# Tuning a helical minibinder against L-threonylcarbamoyladenylate synthase

The binder covers a patch of L-threonylcarbamoyladenylate synthase from a Marinimicrobia bacterium. The patch combines the polar face of a helix, the loop that follows it, and a nearby hydrophobic spot formed by a proline and a phenylalanine.

Target sequence: MIYPATDQYINLANDALENGEVIVYPTDTLYGFGVDATNTDAIHKLNRLKGRIQPLSIVLESVEHLHDFAEFGREIESQMNELFPGRYTALLPAKESDLSPFVQNGSPKIGVRIPDHFFPVKLVKLLGKPIITTSINRHGNDPLNDVTQVEIDFPNVDIFEDSNHSPSKGSTIIDFSSSPPIIVRDGDGPYPL

Starting binder, 63 residues: MKTKSEARREFRERFREILEEFREDYEELREESGDGDDFELFDEAYDDFMEKFEKLEREYERQ

This is the structural model for those sequences.
């Protein structure tokens, strides 16, 4: 089913996540698959759906919550406040947390986003837990960003559509576990700032 | 007696080993089947991987 990504329908998205379901939701870059990042069974559904096991990124509400999942000092925190909310994925040294081990899949790093988009950020607030974000594709295929094609390829996943969604080449990925930081992917967000 | 830090490192190392076994198993299944259903092949390898991971998780929780 395709629903508007609005306040009227956000409780449907939250209910799906609480029930361990996979959803499709908009960001300030590409649409993404989402599951509760603390729910290992939900992540297994996602991995089987994508045909792939890989480290996954999480959506957080704010830079303050970043300290629950990652280790970093004042200079990196200042940069996080400049990047977020925005079209970036930050890779940071991970710390022990309530996240499923299938978020990191053995990586010592955690990928985080705080999108400049109300729907995923409000959804994290409602759920009270981080939400997975990953591209909408099976392994070997290019990411989808058209909800009509997403419904065709993934007919059993609820889709939350933003009528104002723009084309995107994805988030800019920066690895802050290195000094100096490394640009992993040149996406929508300009870097350096 | 292991420290918590050493136990965490060993868990991550064992997890990576099991994940690599999964990748090898899945690739071998794909090569043997030719044009087999990719979803079924992934699920077959994934079931074995899940069993190994659940055993590892229980061992780690006992430490």
């Amino acid at each position: 089913m395709i629903y508007p990504a609005t306040d009227q329908y956000i409780n449907l998205a939250n209910d799906a996540l609480e029930n361990g379901e996979v959803i499709v939701y908009p960001t300030d870059t590409l649409y993404g698959f989402g599951v509760d990042a603390t729910n290992t069974d939900a992540i297994h559904k996602l991995n089987r759906l994508k045909g792939r096991i890989q480290p996954l990124s999480i959506v957080l509400e704010s830079v303050e919550h970043l300290h629950d999942f990652a280790e970093f000092g004042r200079e990196i925190e200042s940069q996080m406040n400049e990047l977020f909310p925005g079209r970036y994925t930050a890779l940071l040294p991970a710390k022990e947390s309530d996240l499923s081990p299938f978020v990191q899949n053995g990586s010592p790093k955690i990928g985080v986003r705080i999108p400049d988009h109300f729907f995923p950020v409000k959804l994290v607030k409602l759920l009270g837990k981080p939400i997975i974000t990953t591209s909408i594709n099976r392994h070997g295929n290019d990411p989808l960003n058209d909800v009509t094609q997403v419904e065709i390829d993934f007919p059993n996943v609820d889709i939350f559509e933003d009528s104002n969604h723009s084309p995107s080449k994805g988030s800019t990925i920066i690895d802050f576990s290195s000094s100096p930081p490394i640009i992993v992917r040149d996406g929508d967000g300009p870097y350096p700032l | 007696m292991k420290t918590k830090s050493e136990a965490r490192r060993e868990f991550r190392e064992r997890f990576r080993e099991i994940l690599e076994e999964f990748r090898e198993d899945y690739e071998e299944l794909r090569e043997e089947s030719g044009d087999g259903d990719d979803f079924e092949l992934f699920d077959e390898a994934y079931d074995d991987f899940m069993e190994k991971f659940e055993k590892l998780e229980r061992e780690y929780e006992r430490q």

The binder's first helix reaches target Glu96, Phe102, Asn105, Gly106 and Ile53. Its second helix runs along target His44, Asn47 and Arg48, extending to Arg138 at one end and Pro101 at the other.

All structures and outcomes here are computed predictions, untested by experiment. Every substitution is in the binder, and each design is compared with the working design, the best one so far.

## 1. F39H

With F39H, the score is essentially unchanged. Binder Phe39 rests against target Arg138, and histidine keeps that contact while adding a hydrogen bond. The extra bond brings no clear gain, so the starting binder remains the working design.

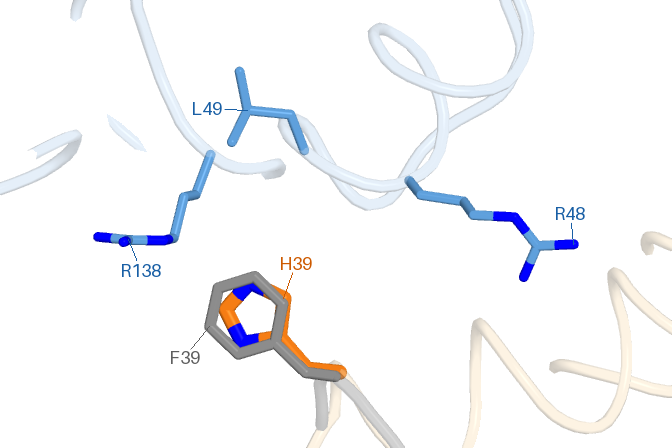
F39H near target Arg48, Leu49 and Arg138, with the old side chain gray, the new one orange and target residues blue. Each close-up shows one of several predicted models, with close polar atoms joined by dashes; the text follows the consensus of the predictions, so the two can differ.

## 2. F15I

F15I makes the modelled interface deteriorate. In the first helix, Phe15 spans target Phe102, Asn105 and Gly106, whereas isoleucine touches Pro101 and Phe102. Neighboring contacts also shift, suggesting that a shorter, branched side chain seats the binder less well. Phe15 stays.

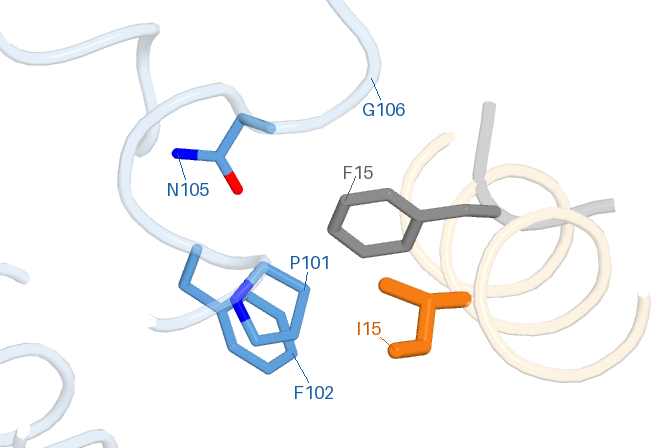
F15I beside target Pro101, Phe102, Asn105 and Gly106.

## 3. R12K and F39H

Pairing R12K with F39H leaves the design about level. Binder Arg12 has no stable partner, while lysine forms a salt bridge with target Glu96. His39 again hydrogen-bonds to target Arg138. Such polar contacts may do little more than replace interactions with water, and neither substitution is kept.

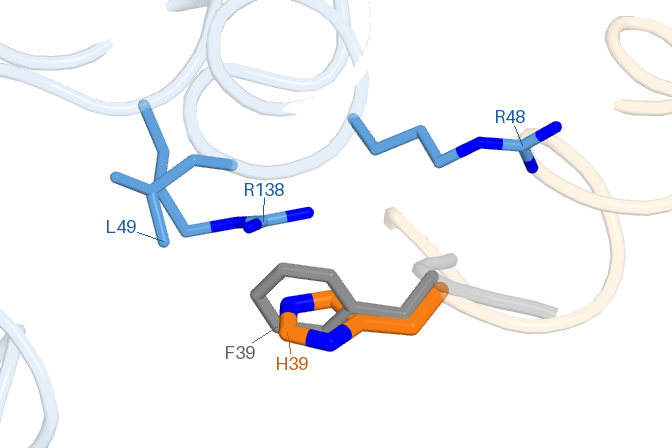
F39H with target Arg48, Leu49 and Arg138.

## 4. F49I

F49I is computed to be strongly unfavorable. Phe49, in the second helix, lies against target Ile53 and Phe102, and with isoleucine the binder can no longer be placed reliably. Branching close to the backbone may fit this spot poorly, so the substitution is dropped.

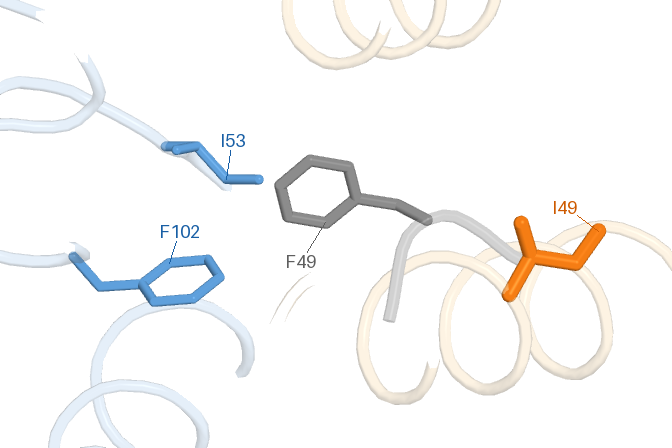
F49I laid onto the earlier pose, next to target Ile53 and Phe102.

## 5. R16I and D38L

Together, R16I and D38L are heavily disfavored by the calculation. Binder Arg16 hydrogen-bonds to the backbone of target Gly106, and binder Asp38 forms a salt bridge with target Arg138. The hydrophobic replacements can make neither interaction, and no dependable pose emerges. Either change could be responsible, and both are discarded.

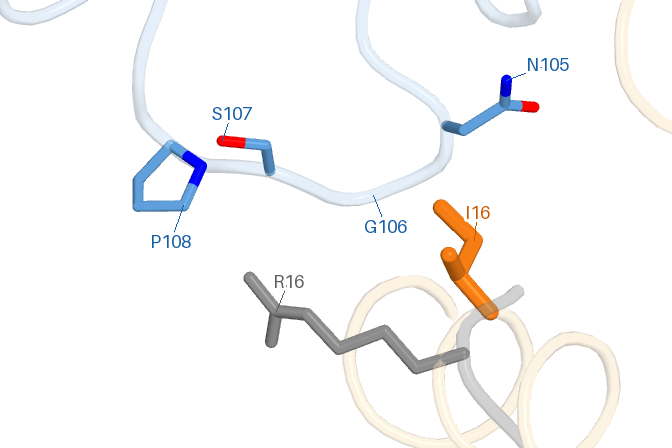
R16I laid onto the earlier pose, near target Asn105, Gly106, Ser107 and Pro108.

## 6. Y46R

The Y46R design is far inferior by the score. Tyr46, central to the second helix, hydrogen-bonds to target His44 and Asn47 and nestles against both, along with Arg48 and Ile53. Arginine leaves the binding mode uncertain. It lacks the rigid ring and would put positive charge near target Arg48. Tyr46 is retained.

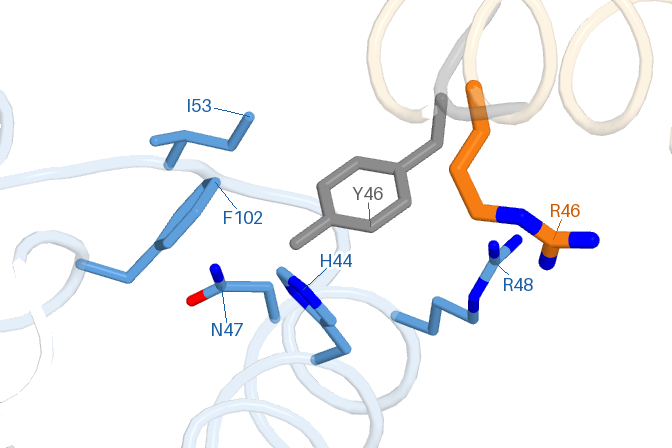
Y46R laid onto the earlier pose, among target His44, Asn47, Arg48, Ile53 and Phe102.

## 7. Y46E

With Y46E, the modelled interface also deteriorates sharply. Glutamate might complement target Arg48, yet the binder finds no convincing placement. Since both charges fare badly, the site probably depends on tyrosine's shape and hydrogen bonding. The working design stands.

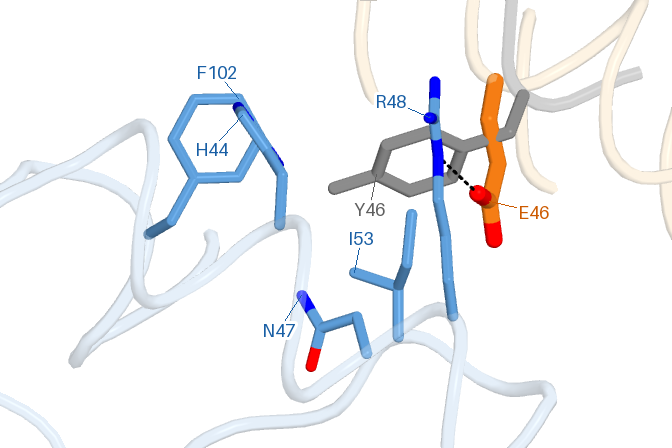
Y46E among target His44, Asn47, Arg48, Ile53 and Phe102.

## 8. F22Y and F53L

Combining F22Y and F53L is computed to be very unfavorable. Binder Phe22 touches target Ile53, while binder Phe53 covers target Pro101 and Phe102. One substitution adds a hydroxyl at a hydrophobic contact, and the other removes an aromatic ring. The pose becomes unreliable, their separate effects are unknown, and neither is adopted.

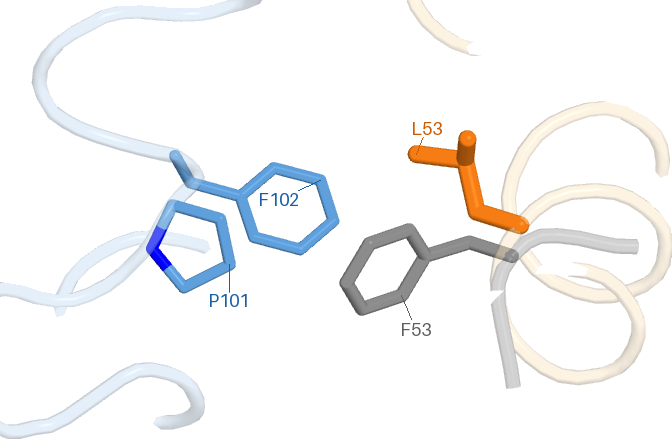
F53L beside target Pro101 and Phe102.

## 9. D43L and F49M

With D43L and F49M, the modelled interface improves. Binder Asp43 forms a salt bridge with target Arg48, whereas leucine lies against that arginine, plausibly along its aliphatic stem. Binder Met49 keeps the contact with target Phe102 but gives up Ile53. Flexible and unbranched, methionine may fit where isoleucine does not.

Elsewhere, binder Phe11 reaches target Pro101, binder Phe39 meets target Gly51, and binder Arg12 takes over the salt bridge to target Glu96 from Arg8. Binder Leu19 and Phe42 lose target Ile53 and Arg48, respectively. The gain cannot be assigned to either substitution alone, and both enter the working design.

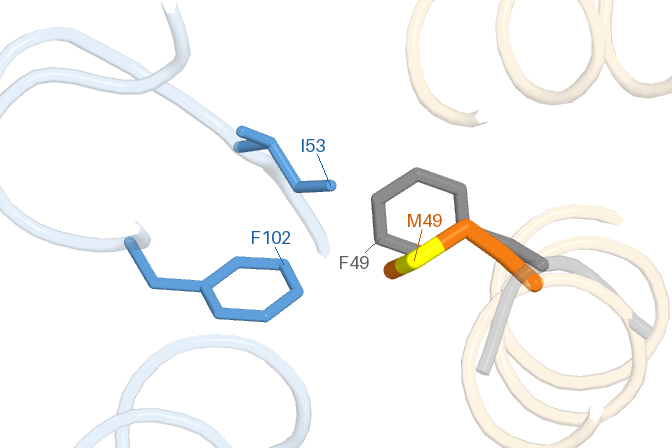
F49M beside target Ile53 and Phe102.

## 10. F39H

On this new background, F39H is strongly favored by the calculation. Binder Phe39 now sits against target Gly51 and His139, and histidine exchanges those contacts for a hydrogen bond to the backbone of target Arg48.

In designs 1 and 3, the same histidine bonds to target Arg138 without benefit. The adjusted interface apparently offers it a better partner, which shows why a neutral substitution can be worth revisiting. His39 is carried forward.

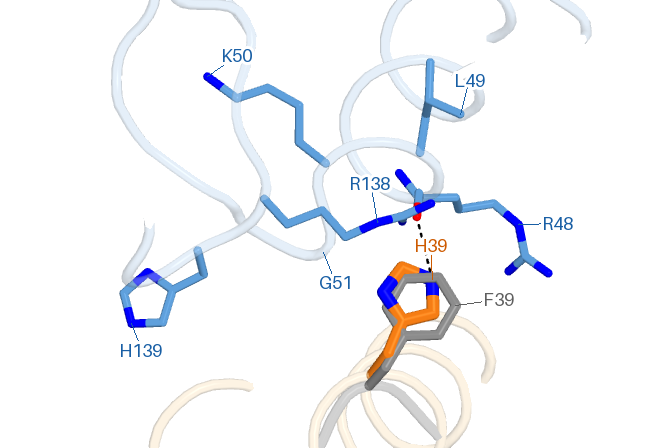
F39H with target Arg48, Leu49, Lys50, Gly51, Arg138 and His139.

## 11. F11I

F11I yields a design that is much inferior by the score. Phe11, in the first helix, rests on target Pro101, while isoleucine makes no lasting contact. Binder Met49 gains target Ile53, but that does not compensate. Aromatic rings pair well with proline, and isoleucine is probably too short. Phe11 remains.

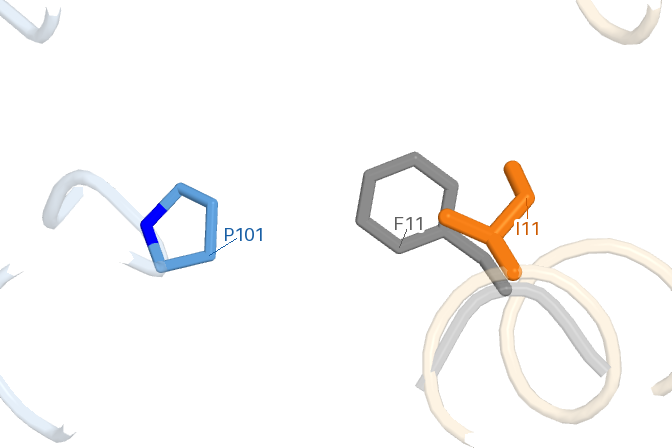
F11I near target Pro101.

## 12. L43Y

The calculation strongly disfavors L43Y. Tyrosine touches target Arg48 as leucine does, but binder His39 loses its hydrogen bond to that residue's backbone. The larger ring may disturb the geometry one helical turn away, so Leu43 is kept.

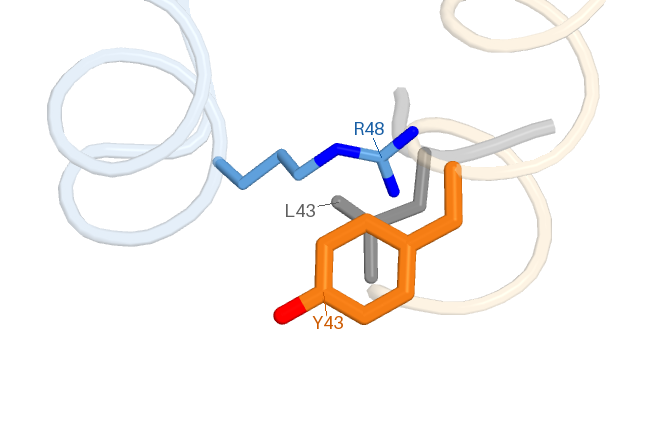
L43Y against target Arg48.

## 13. F42L

After F42L, the modelled interface deteriorates severely. Binder Phe42 lies across target Asn47, Gly51 and Arg52, and with leucine no trustworthy pose is found. A flat ring likely suits the backbone exposed around the glycine better than a branched chain does. The substitution is set aside.

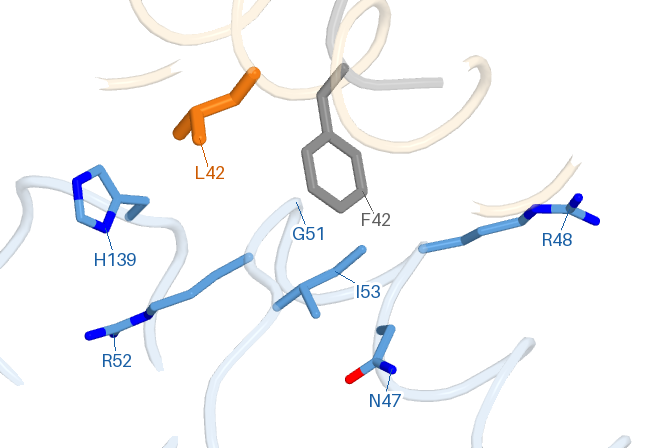
F42L near target Asn47, Arg48, Gly51, Arg52, Ile53 and His139.

## 14. R16N

R16N makes no appreciable difference to the score. Binder Arg16 now only grazes target Gly106, as does asparagine, while binder Met49 picks up target Ile53. Position 16 seems to contribute little in this pose, and the working design keeps its arginine.

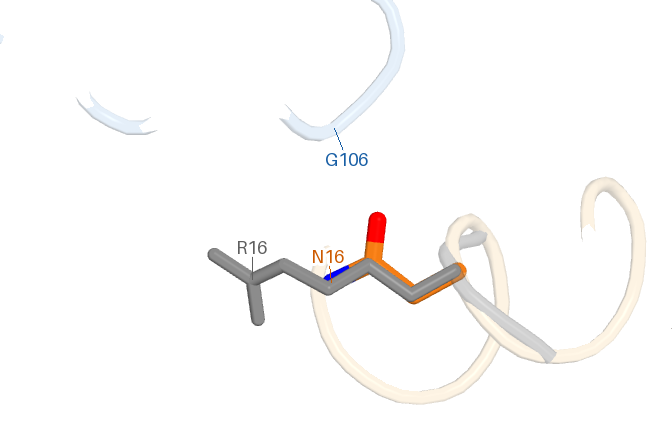
R16N near target Gly106.

## 15. F15V

F15V is computed to be highly unfavorable. Valine retains target Pro101 and Phe102 but loses Asn105, as isoleucine does in design 2. Binder Phe11 and Phe53 also part from target Pro101, and the Arg12 salt bridge to target Glu96 breaks, despite new contacts from binder Leu19 and Met49. The ring's bulk appears to position its neighbors, so Phe15 stays.

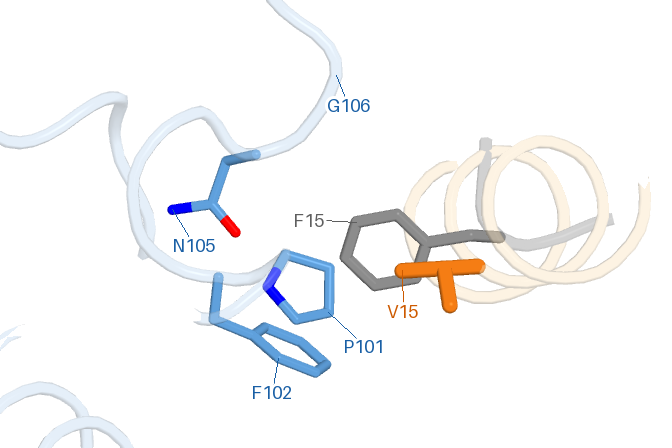
F15V beside target Pro101, Phe102, Asn105 and Gly106.

## 16. Y46F and F53V

The design carrying Y46F and F53V is far inferior by the score. Binder Phe46 lacks the hydroxyl for hydrogen bonding to target His44 and Asn47, and binder Val53 offers less surface to target Pro101 and Phe102. The pose is uncertain, and the two effects cannot be separated. Neither is kept.

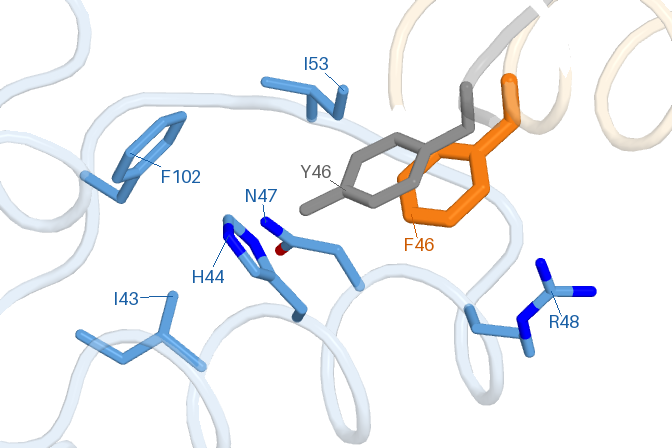
Y46F among target Ile43, His44, Asn47, Arg48, Ile53 and Phe102.

## What this target wants from a binder

The best design overall is design 10, carrying F39H, D43L and F49M. It is far superior to the starting binder by the score, and its interface is predicted with confidence.

Final binder: MKTKSEARREFRERFREILEEFREDYEELREESGDGDDHELFLEAYDDMMEKFEKLEREYERQ

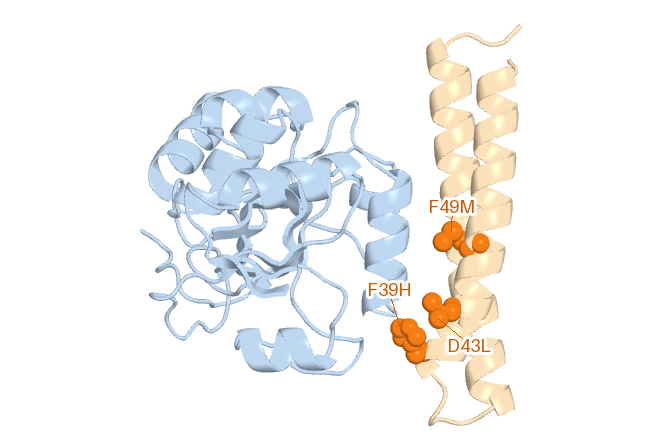
The final complex, with the target pale blue, the binder pale orange and the substituted side chains as orange spheres.

Along the target's polar helix and the following loop, the predictions favor tyrosine at binder position 46, bonded to His44 and Asn47, and phenylalanine at 42, over Gly51. Around target Arg48, they favor leucine at 43 and, once Leu43 and Met49 are present, histidine at 39 to reach the backbone. Binder Asp47 keeps a salt bridge to that arginine, though its value is untested.

At target Pro101 and Phe102, the predictions favor aromatic rings at binder positions 11 and 15, with methionine or phenylalanine at 49. Binder Phe53 and Phe22, the latter on target Ile53, are prudent to keep, although they are changed only in pairs of substitutions.

The calculations disfavor shrinking these aromatic residues to branched aliphatic ones, placing a charge at 46, or enlarging 43 to tyrosine. Lysine at 12 and asparagine at 16 appear tolerated, but offer no predicted gain.